This notebook follows a small helical protein, the binder, as its side chains are exchanged against one face of a bacterial target, a regulatory protein from Streptomycetaceae. The face is awkward. Its strands offer a few apolar side chains, while its loops offer glycine, proline and alanine, which give a binder little to grip beyond shape and exposed backbone. A binder must cover the greasy patches closely and still satisfy the polar groups beside them. All structures here are computed models, and each stated effect on binding is likewise calculated, not measured at a bench. Whether any of these designs binds in reality is unknown.

Target sequence: MAKPFARVDVSESLFMIATLPVPKVKNQETGEVATDRATGAAMYIVNLLETSGGQAQVLKITVAEPGLPEGLAPGMTVRPVKLIASPWANVFGDQVNSGLSYRAEGLELVK

Starting binder, the first reference: DEDREQLEQIFDALELIERMFEQDKANQAQYREDFAIVLNLFRSRLDSSSSFSSEDREEMQREFQRFAEIFERLQQ

Predicted complex (target, then binder):
Amino acid sequence: MAKPFARVDVSESLFMIATLPVPKVKNQETGEVATDRATGAAMYIVNLLETSGGQAQVLKITVAEPGLPEGLAPGMTVRPVKLIASPWANVFGDQVNSGLSYRAEGLELVK
Amino acid sequence: DEDREQLEQIFDALELIERMFEQDKANQAQYREDFAIVLNLFRSRLDSSSSFSSEDREEMQREFQRFAEIFERLQQ
């Protein structure tokens, strides 16, 4: 079965780079870096400050290296391209932890 | 002034996150983490700006200190 996902509407949000992009670690014990299955490109995590109307949050977004513009720095305004949210859930004893993971094809600089 | 406008956007975000922290007790840990990240962003932008007059920089330092004190309260 295909894994569920949702396309995220970003048309009414502003996004600001909050932290420098860092390689996504696949295995903390070995330091193995996650790669894009289709291309083999290294995957990065970027924290974006999203503001929309009367709400604000930090989104942790995974982006493969080709989708990252050069010279990204905190404070730059960007827009995620093809932002996708995927649900996850884990069972720890009698409790379930769940959330959303975010992935984008890339980030575009905004003026 | 674009640097000032950017810091004001970050101010607005910090105030929104604090409000959400107070109003939504179930998610306080997440809001606290978000606040910390955005506070660090504010500091980084203030430190790297070269366009502020000494008066504007002093004002922005006072705002940073105000939010830093708020963050200390959120950790209690």

The target's site comprises strand residues L14, M16, I17, L49, T51 and Q55 to V58, and loop residues A18, T19, G54 and P74 to M76. The binder meets it with two helices. On helix 1, Q6 touches M16 and G75 and its side chain hydrogen-bonds to the backbone of G75; I10 covers M16, A13 meets L49, L16 lies over G54, Q55 and A56, I17 touches A56, and M20 rests on Q55. On helix 2, D34 touches V58 and hydrogen-bonds to its backbone through the side chain, I37 also covers V58, V38 meets L49, and L41 sits among M16, A18 and P74.

Trial 1 is L41A/S50T/S51E. L41 fills the space between the target's M16, A18 and P74; S50 and S51 are in a binder loop, away from the target. The interaction between the target and the L41A/S50T/S51E variant suffers badly, by prediction, and the reference stays. A41 keeps A18 and P74 but loses M16, the binder shifts, and Q6 gives up its hydrogen bond to G75. Alanine is probably too small to fill leucine's place.

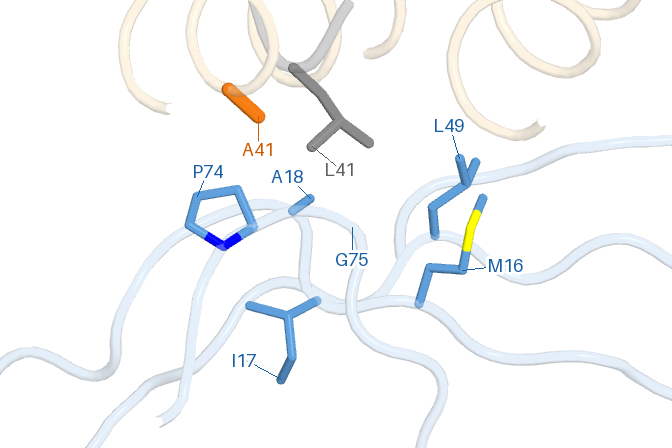
Close-up of L41A, with the old side chain gray, the new one orange and the target's M16, I17, A18, L49, P74 and G75 blue. Each close-up shows one of several predicted models, with close polar atoms joined by dashes; the text goes by what most predictions agree on, which may be fewer bonds.

Trial 2 is I37V/L41R, both on helix 2. I37 covers the target's V58, and L41 again starts among M16, A18 and P74. Should I37V/L41R be adopted, the target is predicted to be held far more weakly; the reference stands. The model settles on no reliable placement, so new contacts can't be read. A likely reason is the charge that arginine brings to a mostly apolar pocket.

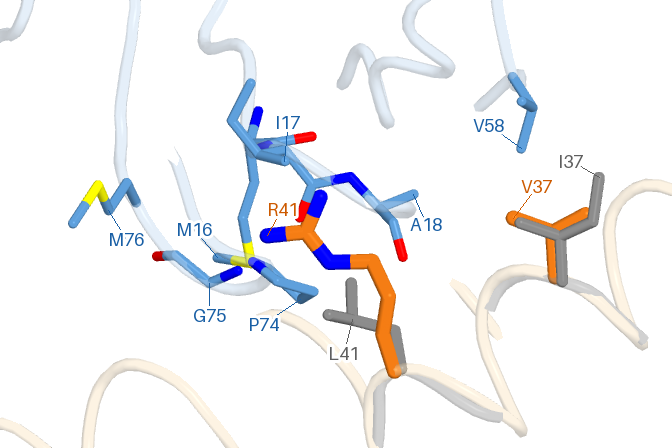
Close-up of I37V and L41R, the variant laid onto the earlier design's pose, with the target's M16, A18, V58 and P74 among the residues drawn.

Trial 3 is A13L/L16D/R45I. A13 touches the target's L49, L16 covers G54, Q55 and A56, and R45, on helix 2, only grazes P74 and G75. Predicted binding by the A13L/L16D/R45I variant trails that of the reference by a wide margin, and nothing is carried forward. The binder shifts: L13 moves to A56 and Q57, D16 touches nothing steadily, and I10 and I17 lose their contacts. The acid at 16 probably gives up leucine's apolar cover.

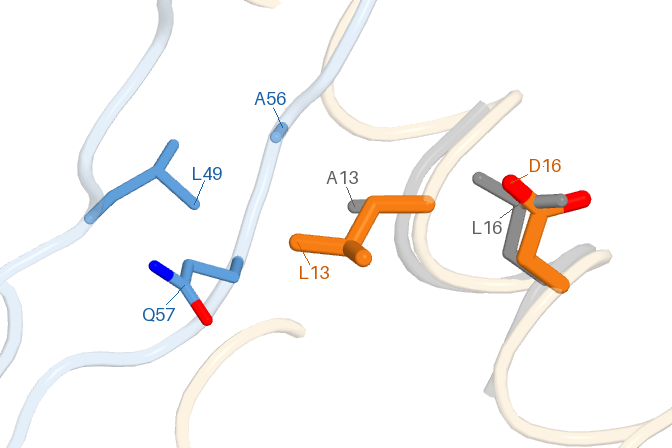
Close-up of A13L and L16D, the old binder laid onto the new pose, with the target's L49, A56 and Q57.

Trial 4 is L16A/D34L. L16 covers the G54 to A56 stretch, and D34 holds the backbone of V58 by a side-chain hydrogen bond. Entry type: variant. Change: L16A/D34L. Verdict: predicted to be strongly destabilizing for binding. The reference is kept. No trustworthy arrangement emerges to show new contacts, but leucine at 34 can't make the hydrogen bond that aspartate made, which may be part of the cost.

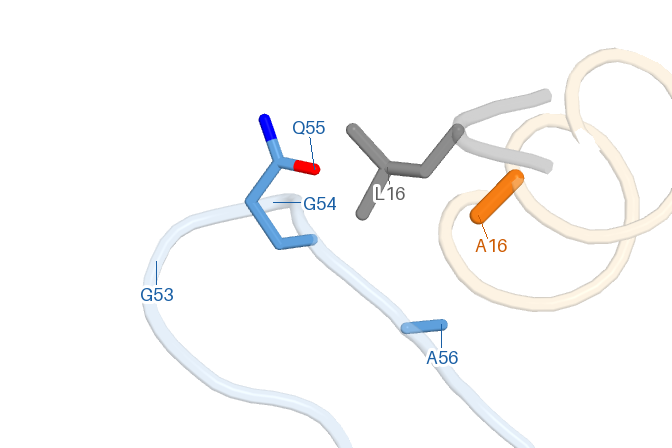
Close-up of L16A, with the target's G53, G54, Q55 and A56.

Trial 5 is I10V/D34R/L41I. I10 and L41 both touch the target's M16, L41 also reaches A18 and P74, and D34 is bonded to the backbone of V58. The interaction between the target and the I10V/D34R/L41I variant is expected to suffer heavily, so the reference stays. The modelled complex is too uncertain for its contacts to be trusted. Reversing the charge at 34 is a plausible culprit, though the three swaps can't be separated.

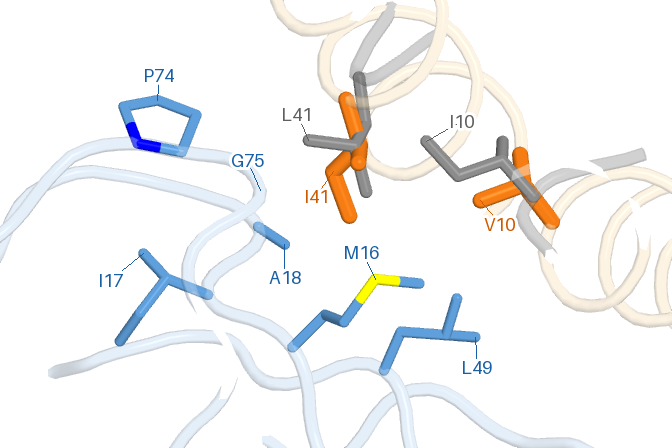
Close-up of I10V and L41I, with the target's M16, I17, A18, L49, P74 and G75.

Trial 6 is I10F/A13S/L41F. The old residues lie on M16 (I10), on L49 (A13) and among M16, A18 and P74 (L41). Should I10F/A13S/L41F be adopted, the model expects the target to be held much more weakly, and the reference remains. Again the binder finds no dependable position. Two bulky aromatic rings on neighboring helices, both near M16, may simply ask for more room than there is.

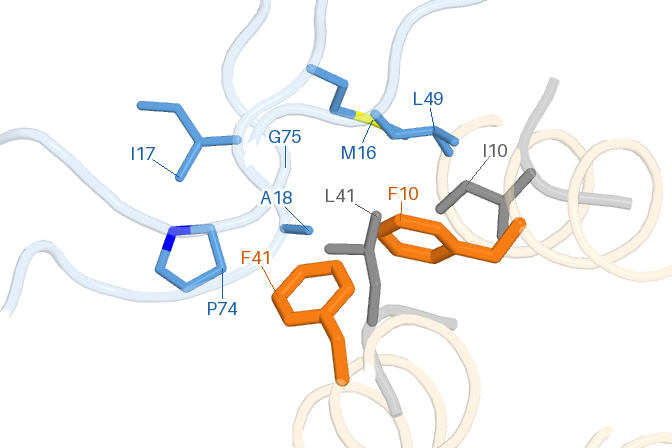
Close-up of I10F and L41F, with the target's M16, I17, A18, L49, P74 and G75.

Trial 7 is L16R/L41F. L16 covers G54, Q55 and A56; L41 touches M16, A18 and P74. Computed binding by the L16R/L41F variant falls far behind that of the reference, which is retained. F41 keeps all its predecessor's contacts and adds G75, while R16 has only a hydrogen bond to Q55. Q6 loses G75, I10 loses M16 and I17 loses A56. Exchanging leucine's apolar cover for a charge at 16 probably matters here.

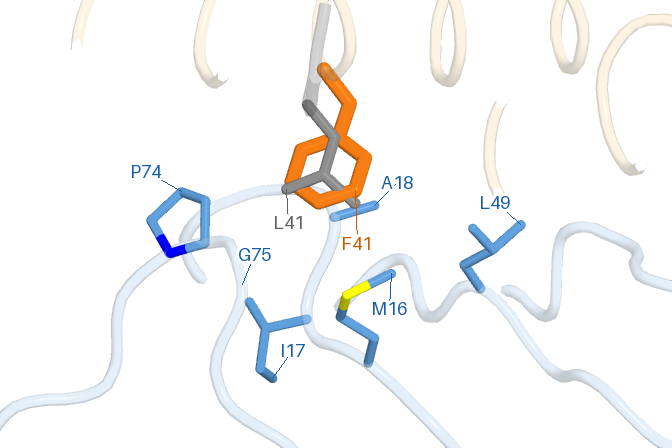
Close-up of L41F, with the target's M16, I17, A18, L49, P74 and G75.

Trial 8 is A13M/I17F/S44W. A13 meets the target's L49, I17 meets A56, and S44, on helix 2, has only slight contact with P74. Entry type: variant. Change: A13M/I17F/S44W. Verdict: predicted to be strongly destabilizing for binding. The reference holds. All three new side chains do find partners: M13 on L49 and A56, F17 on Q57 and V58, W44 on A73 and P74. But Q6 loses G75, I10 loses M16 and L16 loses G54, as if the added bulk displaces contacts already in place.

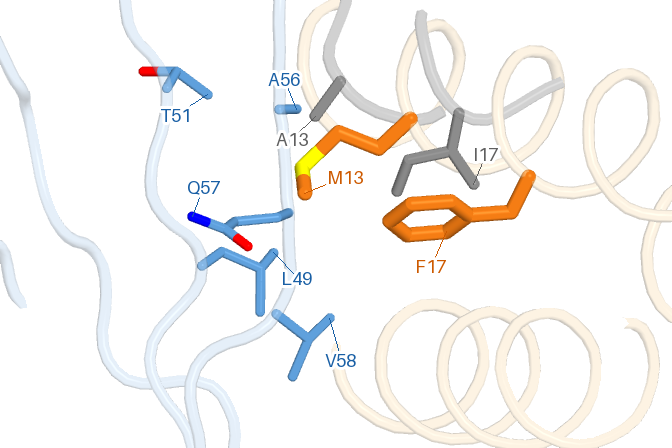
Close-up of A13M and I17F, with the target's L49, T51, A56, Q57 and V58.

Trial 9 is I17L/E33D. I17 touches the target's A56, and E33, on helix 2, has no steady contact. The interaction between the target and the I17L/E33D variant benefits, according to the model. Both swaps are carried forward, and this design becomes the reference. L17 still rests on A56, D33 still touches nothing, and Q9 gains M16. Leucine's different branching may suit the small alanine better, but the contacts barely explain the gain.

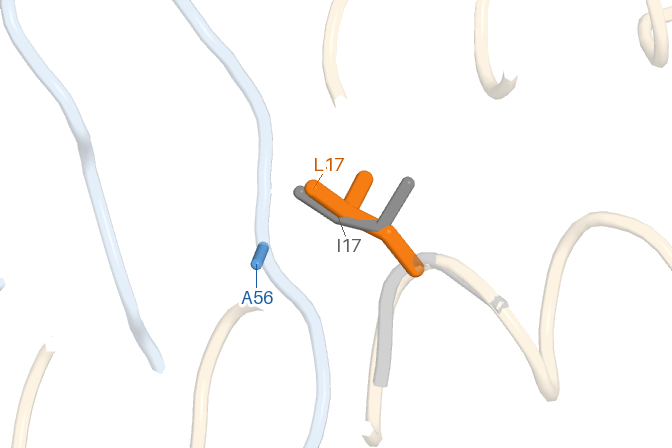
Close-up of I17L, with the target's A56.

Trial 10 is E5R/E18A, on helix 1 of the new reference. Neither glutamate has a steady target contact. Should E5R/E18A be adopted, the target is predicted to be held about equally tightly, so the reference is unchanged. R5 and A18 also stay clear of the target, which fits the flat result.

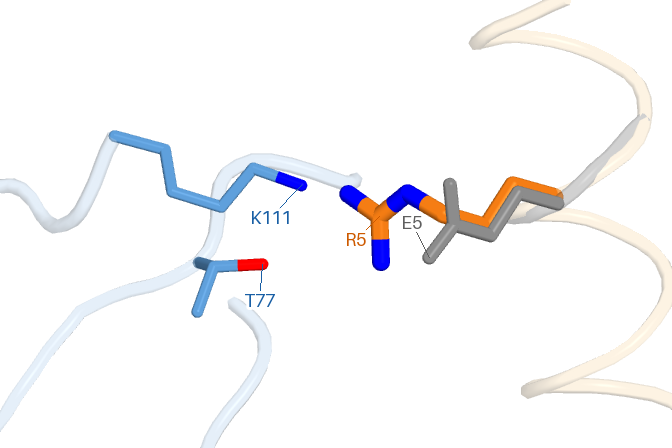
Close-up of E5R, with the target's T77 and K111.

Trial 11 is I37V/L41I, two conservative swaps on helix 2. I37 covers V58; L41 sits among M16, A18 and P74. Predicted binding by the I37V/L41I variant trails far behind that of the reference, which stays. V37 keeps V58, but I41 touches A18 and L49 instead of M16 and P74, and Q6 loses G75. Isoleucine is as greasy as leucine, so shape, not polarity, is the likelier problem at 41.

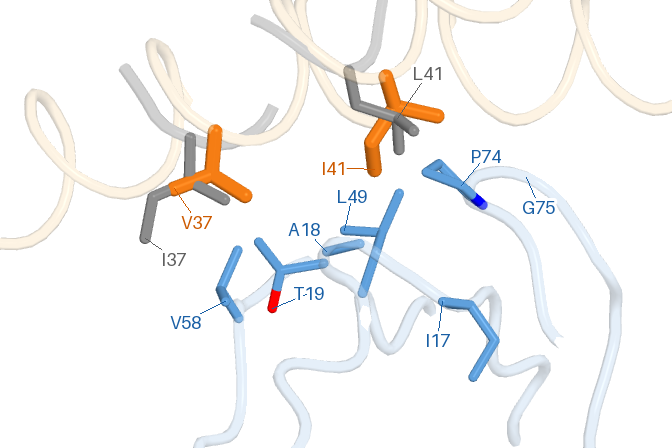
Close-up of I37V and L41I, with the target's A18, L49, V58 and P74 among the residues drawn.

Trial 12 is A13I/L16K/L17P, all on helix 1. A13 touches L49, L16 covers G54, Q55 and A56, and L17 lies on A56. Entry type: variant. Change: A13I/L16K/L17P. Verdict: strongly destabilizing for binding, as modelled. The reference is kept. I13 reaches L49 and A56, but K16 and P17 hold nothing steadily, and D34 loses its hydrogen bond to V58. Proline fits poorly inside a helix, which probably adds to the harm of a charge at 16.

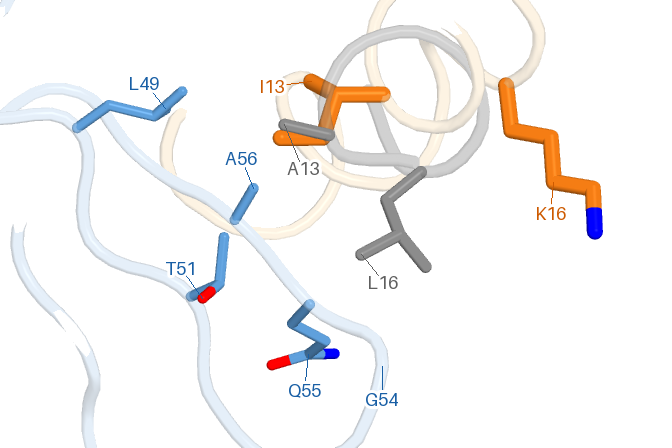
Close-up of A13I and L16K, with the target's L49, T51, G54, Q55 and A56.

Trial 13 is I10L/M20Y/I37S. I10 lies on M16, M20 on Q55 and A56, and I37 on V58. The interaction between the target and the I10L/M20Y/I37S variant suffers greatly in the prediction, and the reference stays. The model can't place this binder with any assurance. Serine is small and polar, so it probably leaves V58 poorly covered; the shares of the other two swaps are unknown.

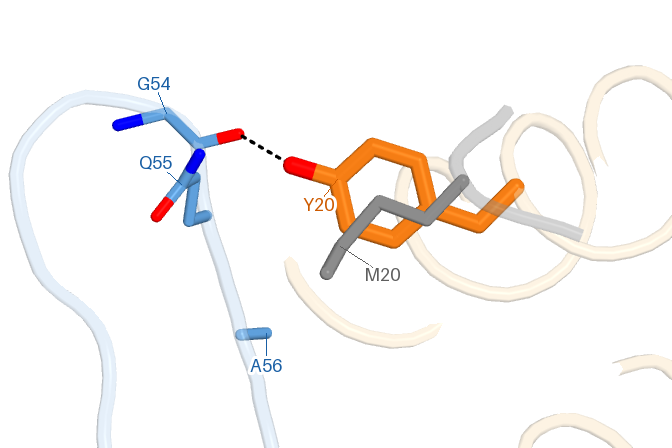
Close-up of M20Y, with the target's G54, Q55 and A56.

Trial 14 is Q6R/M20L/D34V. Q6 touches M16 and G75 and bonds to the backbone of G75, M20 rests on Q55 and A56, and D34 bonds to the backbone of V58. Should Q6R/M20L/D34V be adopted, the target is expected to be held far more weakly. The reference is retained. With no settled pose, the new contacts are unknown, but valine's side chain can't form the hydrogen bond lost at 34.

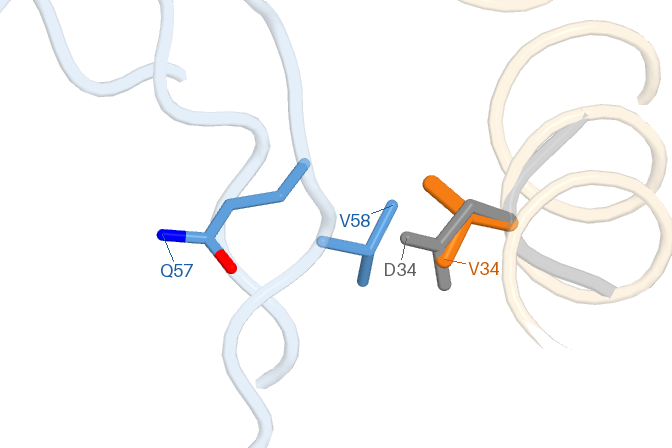
Close-up of D34V, the variant laid onto the earlier design's pose, with the target's Q57 and V58.

Trial 15 is D34A/L41Y/R45K, all on helix 2. D34 bonds to the backbone of V58, L41 fills the M16, A18 and P74 pocket, and R45 only brushes P74 and G75. Computed binding by the D34A/L41Y/R45K variant trails that of the reference by a large margin, so nothing changes. Once more the placement is unreliable. Alanine, like valine, has no side-chain group to replace aspartate's hydrogen bond, a likely part of the loss.

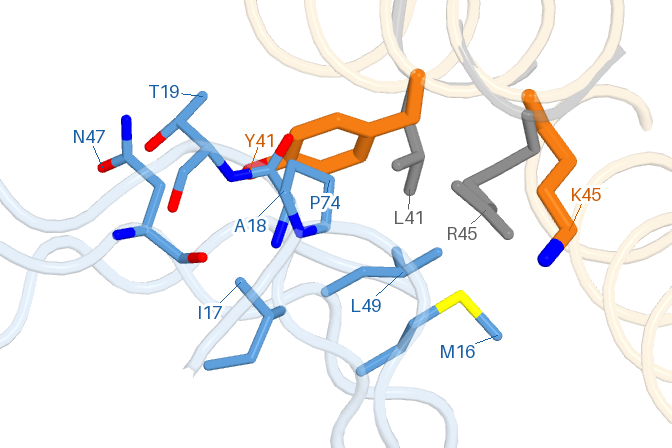
Close-up of L41Y and R45K, the variant laid onto the earlier design's pose, with the target's M16, A18, L49 and P74 among the residues drawn.

Trial 16 is E5R/Q9F/M20Q, on helix 1. E5 has no steady contact, Q9 touches M16, and M20 rests on Q55 and A56. Entry type: variant. Change: E5R/Q9F/M20Q. Verdict: predicted to be stabilizing for binding. All three swaps are carried forward into a new reference. F9 spreads over L14, M16, L49 and T51, while Q20 keeps Q55 and hydrogen-bonds through its side chain to the backbone of A56. An apolar ring on a largely apolar patch is a reasonable explanation, though Q20 may share the credit; R5 still touches nothing.

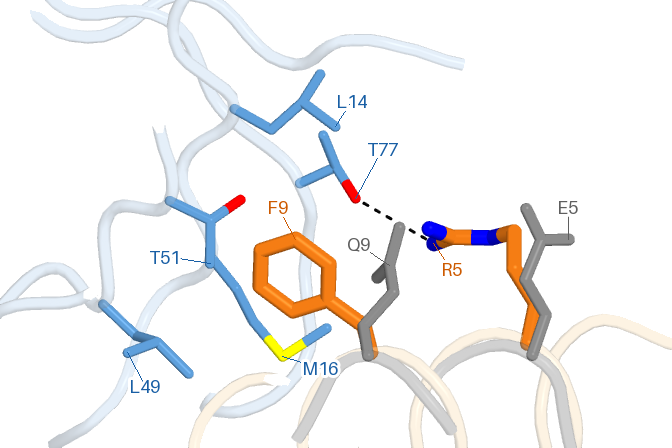
Close-up of E5R and Q9F, with the target's L14, M16, L49, T51 and T77.

Trial 17 is A29P/S44Y/E72A. None of the three residues, two on helix 2 and one on helix 3, has a steady target contact. The interaction between the target and the A29P/S44Y/E72A variant is essentially unaffected, by prediction, and the reference stays. Y44 now touches P74, yet the contact brings no visible gain, and the model doesn't show why.

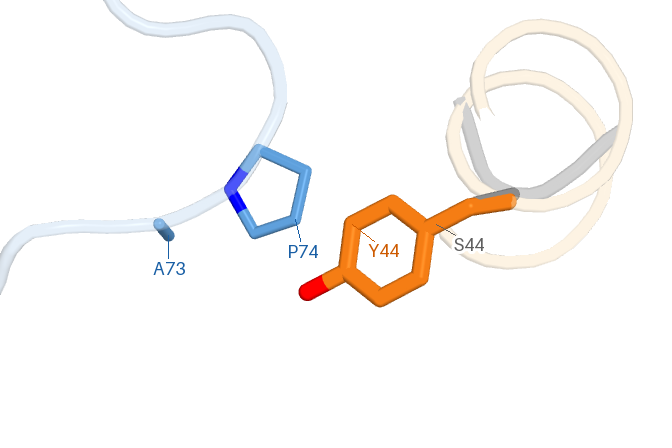
Close-up of S44Y, with the target's A73 and P74.

Trial 18 is S44Y/D47A, again on helix 2, where neither old residue holds the target. Should S44Y/D47A be adopted, the target is predicted to be held about equally tightly. The reference is unchanged. Y44 lies on P74 as before, and A47 touches nothing. Contact with a single proline at the rim is perhaps worth little.

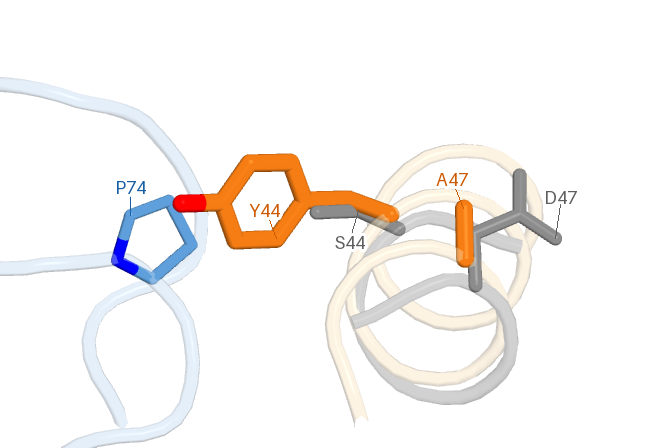
Close-up of S44Y and D47A, with the target's P74.

Trial 19 is V38A/R45V. V38 meets the target's L49, and R45 only skims P74 and G75. Predicted binding by the V38A/R45V variant resembles that of the reference, which is kept. A38 still touches L49, I10 now reaches L49 too, and V45 only grazes G75. The extra contact from I10 may offset the smaller side chain at 38.

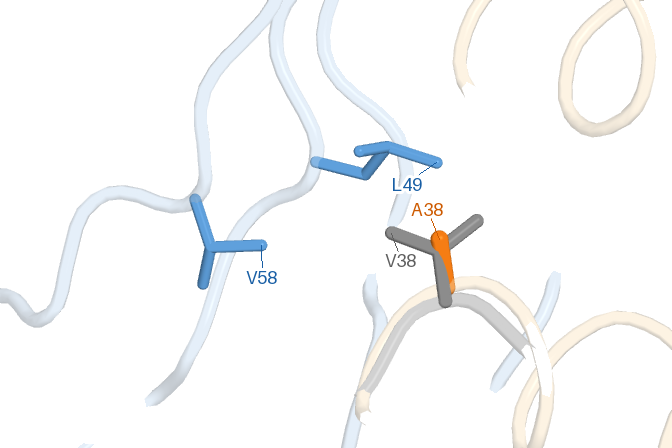
Close-up of V38A, with the target's L49 and V58.

The best design overall is therefore the one from trial 16. It differs from the start by E5R, Q9F, I17L, M20Q and E33D, and is predicted to bind better than the start.

Final binder: DEDRRQLEFIFDALELLERQFEQDKANQAQYRDDFAIVLNLFRSRLDSSSSFSSEDREEMQREFQRFAEIFERLQQ

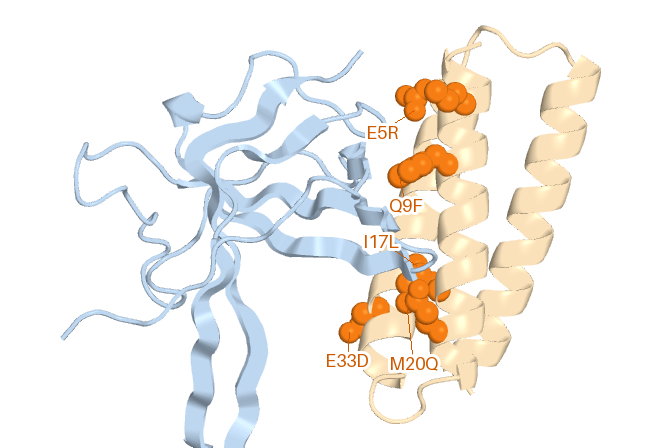
The whole final complex, with the target pale blue, the binder pale orange and the side chains that differ from the start shown as orange spheres.

What the predictions favor is a close apolar cover with a few well-placed polar groups. Position 41 appears to want leucine: alanine, arginine, isoleucine, phenylalanine and tyrosine all come with large losses, though always alongside other swaps. Position 16 likewise favors leucine over the target's G54 to A56, since alanine and charged residues appear only in failing combinations. Position 9 seems to reward a broad aromatic side chain across L14, M16, L49 and T51, and position 17 a leucine against A56, although both arrived with companions.

Polar side chains seem to pay where they meet exposed backbone. Aspartate at 34 bonds to V58, and every replacement tried there sits in a much weaker variant. Glutamine at 6 does the same for G75, and glutamine at 20 for A56. Position 13 does best small, position 10 as isoleucine, and position 37 as isoleucine over V58, but none of these was tested alone. Position 38 tolerates alanine, at least beside R45V.

The things to avoid are charge at 16 or 41, proline within helix 1 at 17, and bulk that dislodges neighboring contacts. Swaps at positions that don't touch the target, such as 18, 47 and 72, change little, and filling the rim at 44 with tyrosine adds a contact but no predicted gain.